# Shaping a nanobody against a lecithin retinol acyltransferase family protein

The target was a lecithin retinol acyltransferase family protein from Gammaproteobacteria, possibly a single domain of a longer chain.

Target sequence: MIGIIPHLNEFKKRRVKPVIGSVVYCDLISNFASHSGIYIGNNQIVHLNGRGQIEMVSPEKFITGTTAYSINVSCRGKKAVGSRTVANRAKKKLNTSREYNLFFDNCHQFVAGCLTSDFDNNANNFLWILEMTTEEKLGSDNWRLWEV

The binder was a nanobody (VHH) of 125 residues.

Starting sequence: EVQLQASGGGFVQPGGSLRLSCAASGYTSRIELIGWFRQAPGKEREFVSAIEWDPSGITYYADSVKGRFTISRDNSKNTVYLQMNSLRAEDTATYYCAPRLKRDDDKPRRFSDYWGQGTQVTVSS

Structure prediction before any mutation:
């Protein structure tokens, strides 16, 4: 459903804005490929880019090269959840690179590292595993959309 | 509600094979994916394989099991199988199946609610 923004009504999914340390992701292709990062406040996301560099970007830049119009945000119930500790771990990795992170596919491993403090974790580049790690570390139980 | 039951574990020598089963019951229309995960003592639970519940049946594998494990399903039995070949000592773990469910904004679901007891696989000479 890429490129179509649903009209608002009483049955449409509720929108949220992230808080410091929220996990965010956008969908690329039918939930098979996705891109993730950590919101650190001030409209900035820290992520591992496709060249293996850990950088800080705006939400618009975060979805550049995807077909997404919105970003999924870690939530408990109707409210975004995050952690200052997770945001601080992400910020400490800025301007570093990850050897043998050939591409885009390792972004979930970076985000799981921020959640767990173990950046050599076994989180595969599969969104479902990131969702479970986010549940364990942030207490999230769903994802809601942030319109950018 | 969705319920999953994993079975088929056992003892096998290195190089051997086992087939695990994950039987789904209840509100199976909520299922998007069925996945296999494993956990060895003292280690974090790790992803093994998954299959989409819809007719596309698209499959996913962890790099460590590609070429050795095959996930499949039998829609007439609401059952997902994991065929494990060329087993190694490092495949020893408790194996769990779990569903990824369609979102329900009014009824959030924790993934931990679906792990069940798992089934033990031991690869040893």
């Amino acid at each position: 459903m890429i490129g179509i923004i649903p009209h608002l009504n009483e049955f449409k999914k509720r929108r949220v804005k992230p808080v410091i340390g929220s996990v965010v992701y956008c969908d690329l292709i039918s939930n098979f490929a996705s891109h993730s990062g950590i919101y650190i406040g001030n409209n900035q996301i820290v992520h591992l880019n496709g060249r293996g560099q850990i950088e800080m970007v705006s939400p618009e830049k975060f979805i550049t090269g995807t077909t997404a119009y919105s970003i999924n945000v870690s939530c408990r119930g109707k409210k975004a959840v995050g952690s200052r500790t997770v945001a601080n771990r992400a910020k400490k990795k800025l301007n570093t690179s990850r050897e043998y992170n050939l591409f885009f596919d390792n972004c979930h491993q970076f985000v799981a590292g921020c959640l767990t403090s173990d950046f050599d974790n076994n989180a595969n580049n599969f969104l479902w595993i990131l969702e479970m790690t986010t549940e364990e570390k942030l207490g999230s139980d769903n994802w809601r959309l942030w319109e950018v | 509600e969705v319920q999953l039951q994993a079975s088929g574990g056992g003892f096998v020598q290195p190089g051997g094979s086992l087939r695990l089963s994950c039987a789904a019951s209840g509100y199976t229309s909520r299922i998007e994916l069925i996945g296999w995960f494993r956990q060895a003592p003292g280690k974090e639970r790790e992803f093994v394989s998954a299959i989409e519940w819809d007719p596309s049946g698209i499959t996913y594998y962890a790099d460590s099991v590609k070429g050795r494990f095959t996930i499949s399903r039998d829609n007439s039995k609401n059952t997902v199988y994991l065929q494990m070949n060329s087993l190694r000592a490092e495949d020893t773990a408790t194996y769990y199946c779990a569903p990824r469910l369609k979102r329900d904004d009014d009824k959030p679901r924790r993934f931990s609610d679906y792990w069940g007891q798992g089934t033990q696989v031991t690869v040893s000479s």

The site centred on a helical stretch of the target bearing hydrophobic Trp128, Ile129 and Met132 and acidic Glu131, Glu135 and Glu136, with Phe126 in an adjoining loop and Asp141 in a strand. The nanobody covered it with its three CDR loops and with framework residues Phe37, Phe47, Tyr60 and Trp115.

Every structure and binding effect described here was computed, not measured. Numbering runs sequentially along each chain and follows no antibody scheme. Each mutant was compared with the parent sequence, meaning the best design up to that point. Replacements were always in the binder, and their contact partners belong to the target.

## 1. Glu52Ser/Arg100Pro/Lys102Leu

In CDR3, Arg100 lay against target Trp128 and formed a salt bridge with Glu131, while Lys102 had no lasting partner. Glu52 in CDR2 grazed target Phe32. Predicted affinity fell sharply, and the mutant could not be placed reliably on the target. Proline removes the charge and restricts the backbone, either of which may have unsettled CDR3.

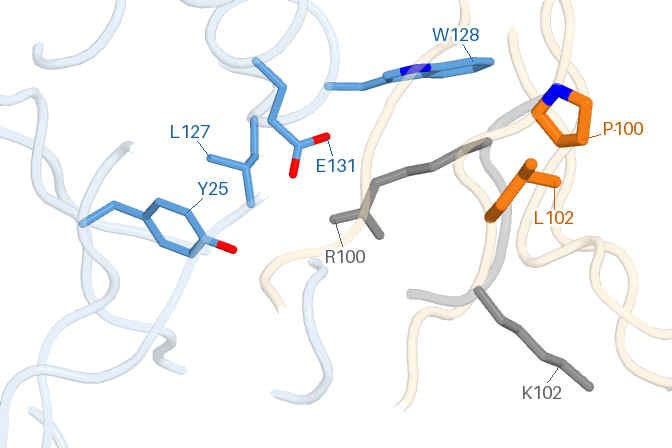
Arg100Pro and Lys102Leu, overlaid on the parent's pose near target Trp128 and Glu131, with old side chains gray, new ones orange and target residues blue. Only one of the repeated predictions is pictured each time, with dashes for its possible hydrogen bonds; the text follows the consensus of the predictions, so the two can differ.

## 2. Glu52Ile/Arg100Trp/Arg110Tyr

Besides Glu52 and Arg100, this mutant changed CDR3 Arg110, which rested on target Glu135 near the like charge of Arg76. The modelled interaction became much weaker, with no dependable binding geometry. Removing two positive charges beside an acidic surface may have outweighed any relief from Arg76.

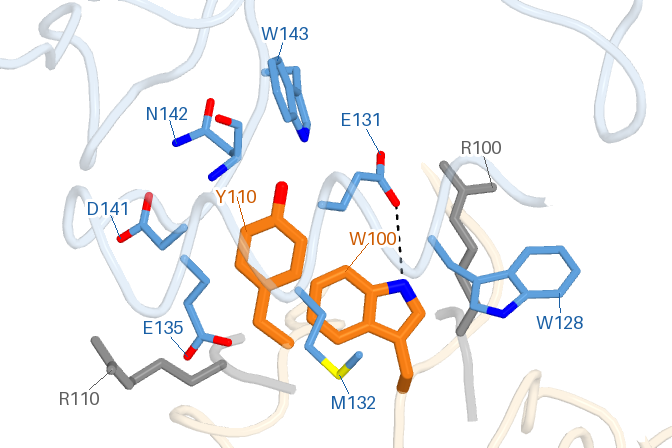
Arg100Trp and Arg110Tyr with target Trp128, Glu131, Glu135 and Asp141.

## 3. Gly35Val/Pro99Trp/Arg100Trp/Asp105Gln

Binder Gly35 in CDR1 and Pro99 in CDR3 brushed target Trp128, which Arg100 contacted more fully. Asp105 in CDR3 skimmed target Lys13, Arg14 and Arg144. The mutant was inferior by the score, and its placement was uncertain. Three larger side chains around Trp128 plausibly crowded it.

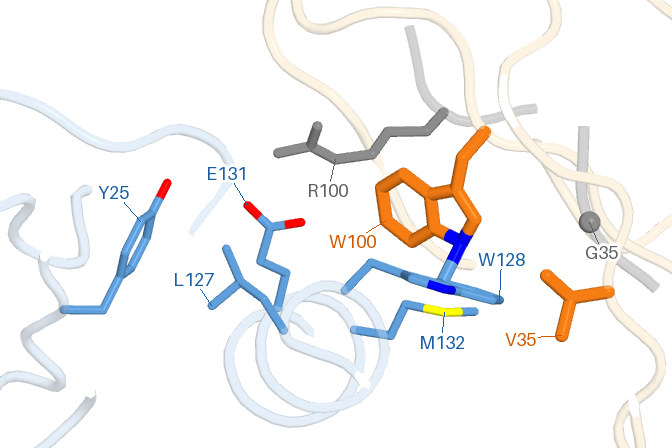
Arg100Trp and Gly35Val around target Trp128, Glu131 and Met132.

## 4. Leu33Ala/Glu52Gly/Pro55Gly/Arg100Asp

Leu33 in CDR1 shared target Trp128 with Arg100, whereas Glu52 and Pro55 in CDR2 made little or no contact. These replacements were predicted to impair binding, and no trustworthy complex emerged. Alanine offers the indole ring less hydrophobic surface than leucine, a possible cost that was not tested separately.

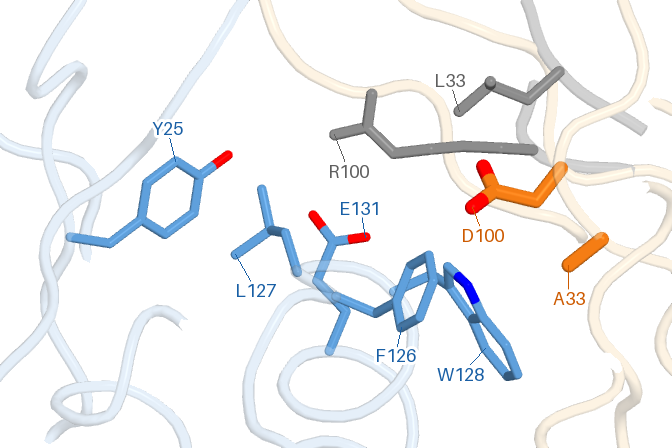
Arg100Asp and Leu33Ala beside target Phe126, Trp128 and Glu131.

## 5. Arg100Leu/Asp105His/Arg110His/Phe111Arg

All four positions lay in CDR3. Phe111 nestled against target Trp128, Glu131 and Met132, and its backbone hydrogen-bonded to Glu135, the residue Arg110 also touched. Predicted affinity dropped steeply, leaving the contacts unresolved. Putting a charge into the largely hydrophobic seat of Phe111 was a likely contributor.

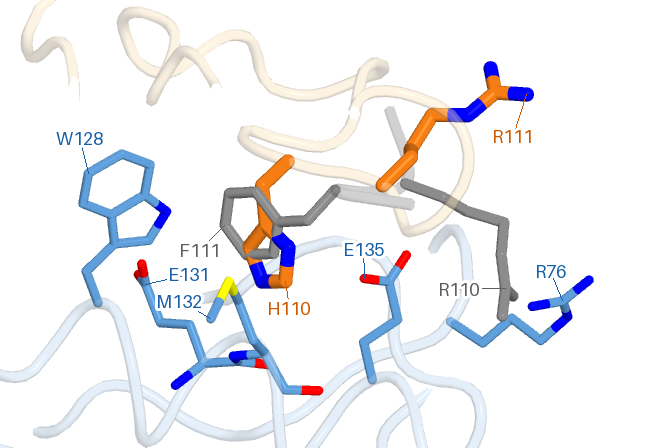
Arg110His and Phe111Arg, overlaid on the parent's pose near target Arg76, Trp128, Met132 and Glu135.

## 6. Glu52Ser/Pro55Gly/Arg100Glu/Lys107Tyr

Of these residues, only Arg100 engaged the target firmly, at Trp128 and Glu131. Lys107 in CDR3 had no regular partner. By the score this mutant was far inferior, and it settled into no clear orientation. Glutamate might have carried its negative charge too close to target Glu131, though no contacts were available to confirm that.

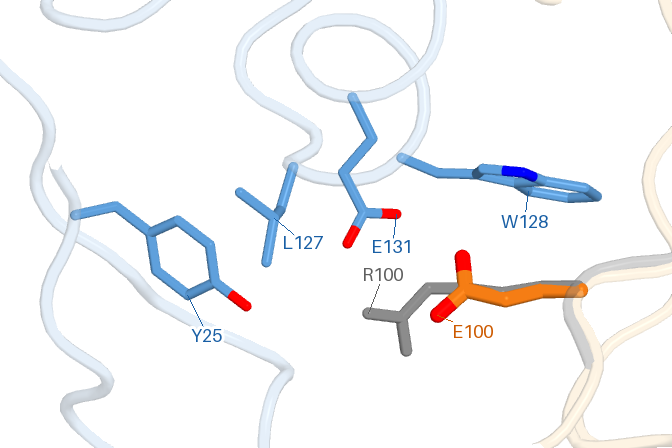
Arg100Glu, overlaid on the parent's pose near target Trp128 and Glu131.

## 7. Leu33Met/Arg100Asp/Lys107Tyr

Binder Leu33 and Arg100 both leaned on target Trp128, Arg100 also paired with Glu131, and Lys107 was unengaged. Predicted affinity rose greatly, and this mutant became the parent sequence.

Met33 reached target Phe126 as well as Trp128. Asp100 stayed against Trp128 despite the like charge of Glu131, and Tyr107 found no steady partner. Binder Arg103 gave up its hydrogen bond to the target Trp143 backbone and, along with Arg109, now paired with Glu131. In the framework, Glu44 and Arg45 gained salt bridges to target Lys137 and Glu136 respectively, and Phe47 gained a backbone hydrogen bond to Asn122.

A short acidic residue at 100 may have left Glu131 free for the other arginines, while flexible methionine covered both aromatic rings. Since Arg100Asp also appeared in mutant 4, the benefit seems to have depended on the combination.

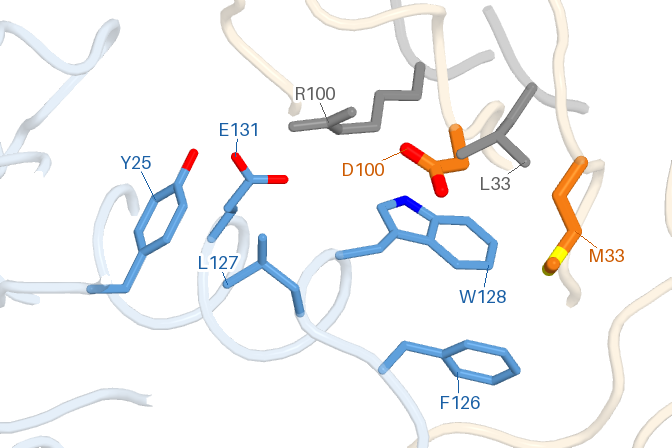
Arg100Asp and Leu33Met with target Phe126, Trp128 and Glu131.

## 8. Gly35Phe/Asp100Tyr/Arg109Lys/Ser112Lys

Binder Gly35 and Asp100 bordered target Trp128. In CDR3, Arg109 paired with target Glu131 and shared a backbone hydrogen bond with Asp141, while Ser112 hydrogen-bonded to Glu135. The set was predicted to weaken binding greatly.

Tyr100 contacted Trp128 and hydrogen-bonded to Glu131, and binder Phe47 gained contact with Trp128. However, Phe35 and Lys109 had no stable partners, and Lys112 only grazed Glu135. The Met33–Phe126 contact, the Arg103–Glu131 salt bridge and a backbone hydrogen bond from Pro99 to Trp128 all disappeared. Added bulk probably disrupted more than the tyrosine supplied.

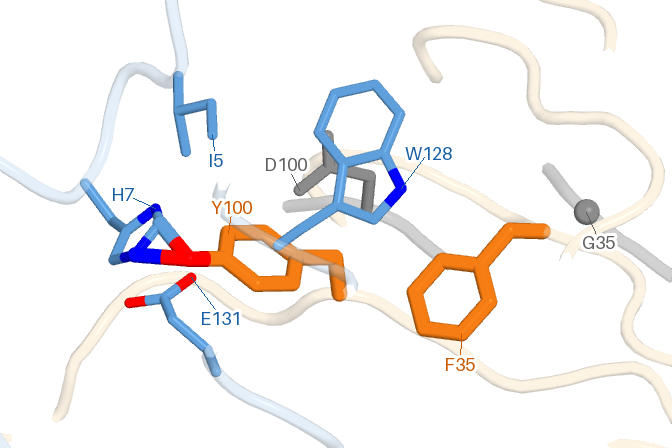
Asp100Tyr and Gly35Phe near target Trp128 and Glu131.

## 9. Asp100Trp/Arg103Asn/Ser112Asn

These CDR3 residues lined the target helix, with Asp100 at Trp128, Arg103 at Glu131 and Ser112 at Glu135. The modelled interaction weakened severely, and the binding mode became uncertain. Asparagine cannot form the salt bridge of Arg103, and tryptophan may have crowded its neighbours.

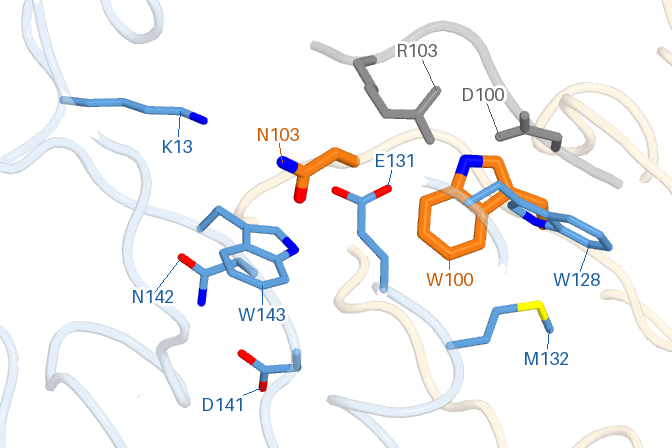
Asp100Trp and Arg103Asn near target Trp128, Glu131 and Asp141.

## 10. Asp106Glu/Arg110Met/Ser112Tyr

Within CDR3, Asp106 was free, Arg110 now formed a salt bridge with target Asp141, and Ser112 held target Glu135. A large fall in predicted affinity followed, with no credible docked structure. Methionine cannot pair with a carboxylate, and tyrosine would place its hydroxyl far from where serine's had been, so both anchors may have been lost.

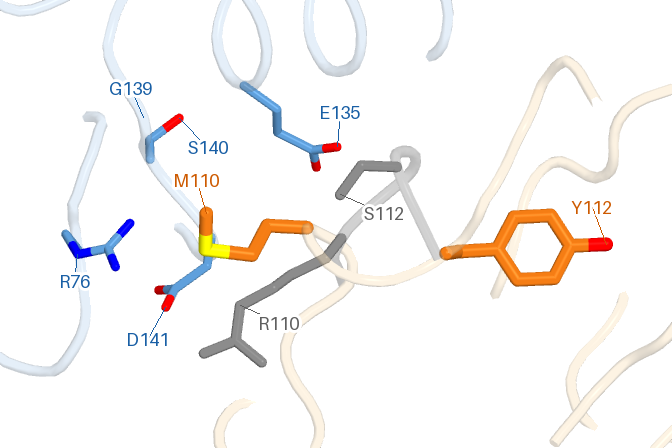
Arg110Met and Ser112Tyr with target Arg76, Glu135 and Asp141.

## 11. Asp106Phe/Arg109Lys/Phe111Glu

Binder Asp106 had no fixed partner, Arg109 linked target Glu131 and Asp141, and Phe111 sat on Trp128, Glu131 and Met132. The mutant was markedly inferior by the score, and its position on the target was doubtful. Glu111 would both remove an aromatic surface and add negative charge among the target's glutamates, making it the likeliest cause.

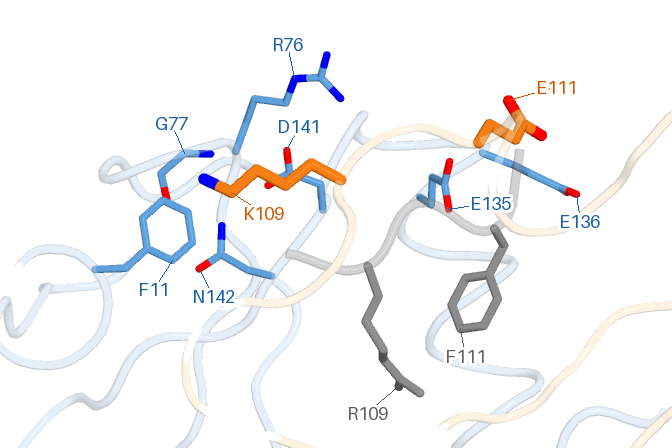
Phe111Glu and Arg109Lys, overlaid on the parent's pose near target Glu135, Glu136 and Asp141.

## 12. Ile34Leu/Glu52Ser/Pro55Gly/Asp106Ser

Ile34 in CDR1 lightly touched target Trp128, and the other three residues had no persistent contact. The replacements were predicted to improve binding, and all four were carried into the new parent sequence. Leu34 still only brushed Trp128, and the others remained unengaged, so the contacts did not explain the gain. Reduced negative charge or altered loop preferences might have helped.

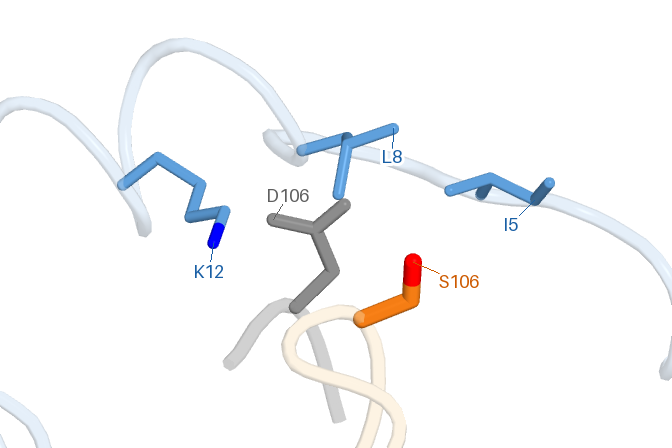
Asp106Ser with target Ile5, Leu8 and Lys12.

## 13. Gly35Pro/Ala98Glu/Asp100Gly/Arg109Pro

Binder Gly35 and Asp100 adjoined target Trp128, Ala98 in CDR3 skimmed Trp128 and Met132, and Arg109 held Glu131 and Asp141. Predicted affinity fell heavily, and no reliable arrangement was found. Proline at 109 has neither a positive charge nor a backbone NH, and Glu98 would bring a charge to a hydrophobic patch. Either could have contributed.

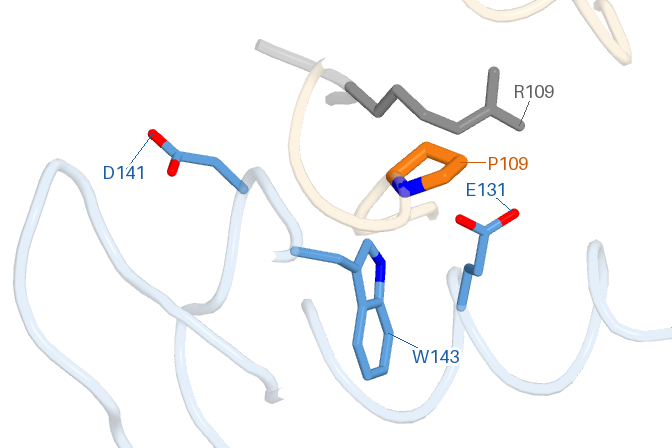
Arg109Pro, overlaid on the parent's pose near target Glu131, Asp141 and Trp143.

## 14. Ser52Asn/Gly55Pro/Asp100Arg

Ser52 and Gly55 in CDR2 stood clear of the target, while Asp100 lay on Trp128 close to Glu131. The modelled interaction got far weaker.

Arg100 regained its salt bridge with Glu131, and both CDR2 positions stayed free, but the nanobody shifted. Binder Arg110 gained contact with Glu135, while Phe37 lost target Ile129, Pro108 lost Asp141, and Pro99 lost its hydrogen bond to Trp128. As the only replacement at the interface, Asp100Arg was the probable cause. An attractive local charge pair can apparently cost a better overall fit.

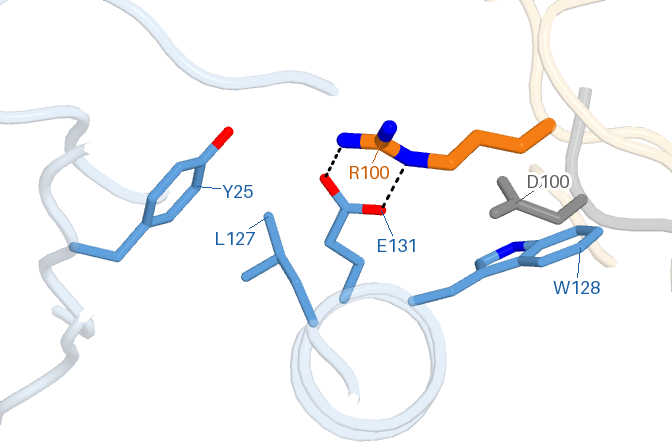
Asp100Arg beside target Trp128 and Glu131.

## 15. Arg103Leu/Tyr107Asn/Arg109Lys

Binder Arg103 and Arg109 both paired with target Glu131, Arg109 also bonded to the Asp141 backbone, and Tyr107 had no steady partner. This combination was predicted to impair binding substantially. Lys109 preserved both interactions, Asn107 remained free, and Leu103 lost hold of the target. The missing salt bridge at 103 was the simplest explanation, although indirect effects of the other replacements were not excluded.

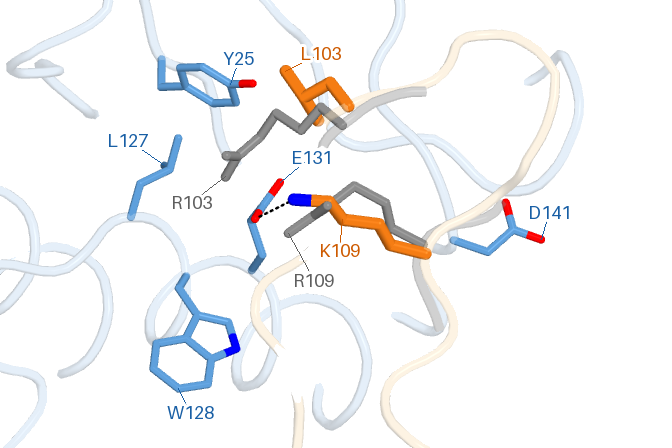
Arg109Lys and Arg103Leu near target Trp128, Glu131 and Asp141.

## 16. Asp100Ala/Tyr107Lys/Phe111Leu

Binder Asp100 and Phe111 both touched target Trp128, with Phe111 extending to Glu131 and Met132, and Tyr107 was unengaged. The score put this mutant well below the parent sequence, and its interface was poorly defined. Leucine is hydrophobic but may not have matched the broad, flat ring of phenylalanine. Asp100 and Tyr107 could also have been supporting the loop's shape.

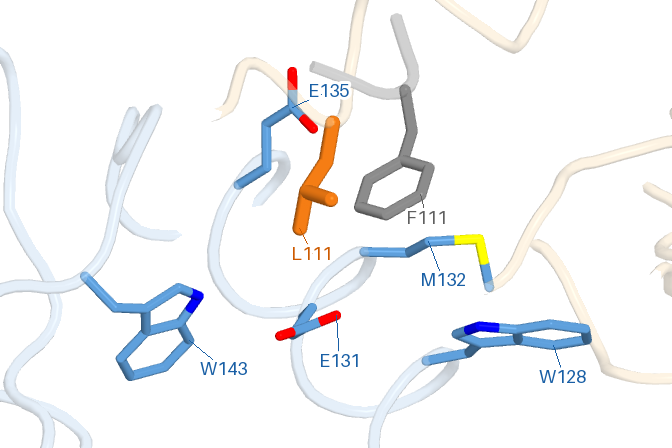
Phe111Leu with target Trp128, Glu131, Met132 and Glu135.

## 17. Asp100Glu/Tyr107Gly/Arg109Glu

Binder Asp100 sat near target Glu131, Arg109 paired with that glutamate, and Tyr107 had no regular contact. Predicted affinity declined sharply, with no convincing bound structure. Reversing the charge at 109 and lengthening the acid at 100 probably concentrated repulsion around Glu131.

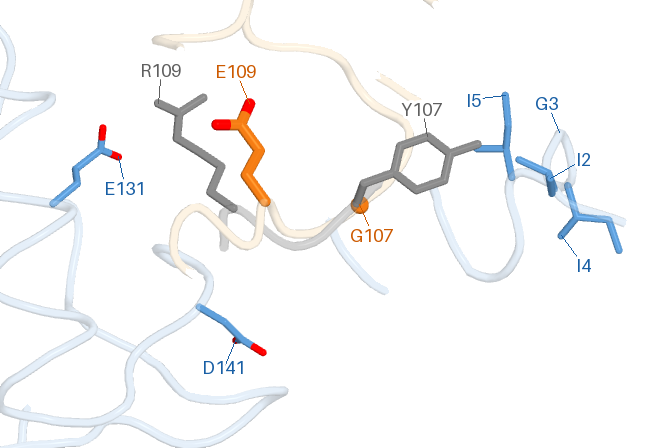
Arg109Glu and Tyr107Gly, overlaid on the parent's pose near target Glu131 and Asp141.

## The best design and what the target favored

Mutant 12 was the best overall, carrying Leu33Met/Ile34Leu/Glu52Ser/Pro55Gly/Arg100Asp/Asp106Ser/Lys107Tyr. It was far superior to the starting design by the score, and its interface was predicted with moderate confidence.

Final sequence: EVQLQASGGGFVQPGGSLRLSCAASGYTSRIEMLGWFRQAPGKEREFVSAISWDGSGITYYADSVKGRFTISRDNSKNTVYLQMNSLRAEDTATYYCAPDLKRDDSYPRRFSDYWGQGTQVTVSS

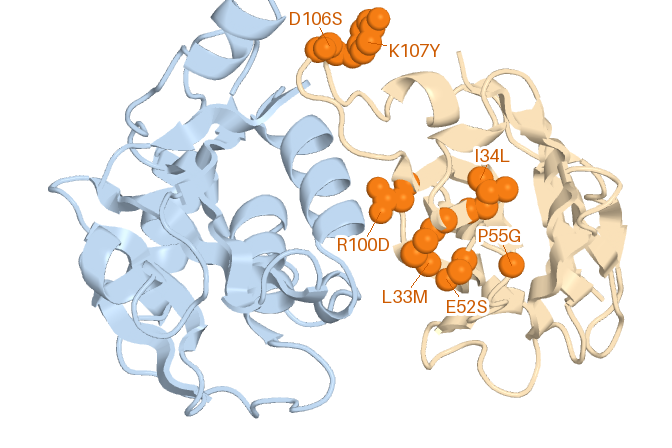
The final complex, with the target pale blue, the binder pale orange and side chains that differ from the start as orange spheres.

The predictions favored hydrophobic cover for target Phe126, Trp128, Ile129 and Met132. Binder Met33 and Phe111 supplied it together with framework Phe37, Phe47, Tyr60 and Trp115, which were never varied. Around this core, they favored positive side chains at binder 103 and 109 for target Glu131, at 110 for Asp141 and at 45 for Glu136. Binder Glu44 complemented target Lys137, and the small hydroxyl side chain of Ser112 suited Glu135. At binder position 100, short aspartate did best, provided it came with Met33 and Tyr107.

Because replacements always came in groups, these preferences remain inferences. The predictions argued against crowding target Trp128 from binder positions 35, 99 or 100, replacing Phe111 or Ser112, and removing the positive charges at 103, 109 or 110. They also argued against restoring the salt bridge at 100 when it came at the expense of the surrounding fit.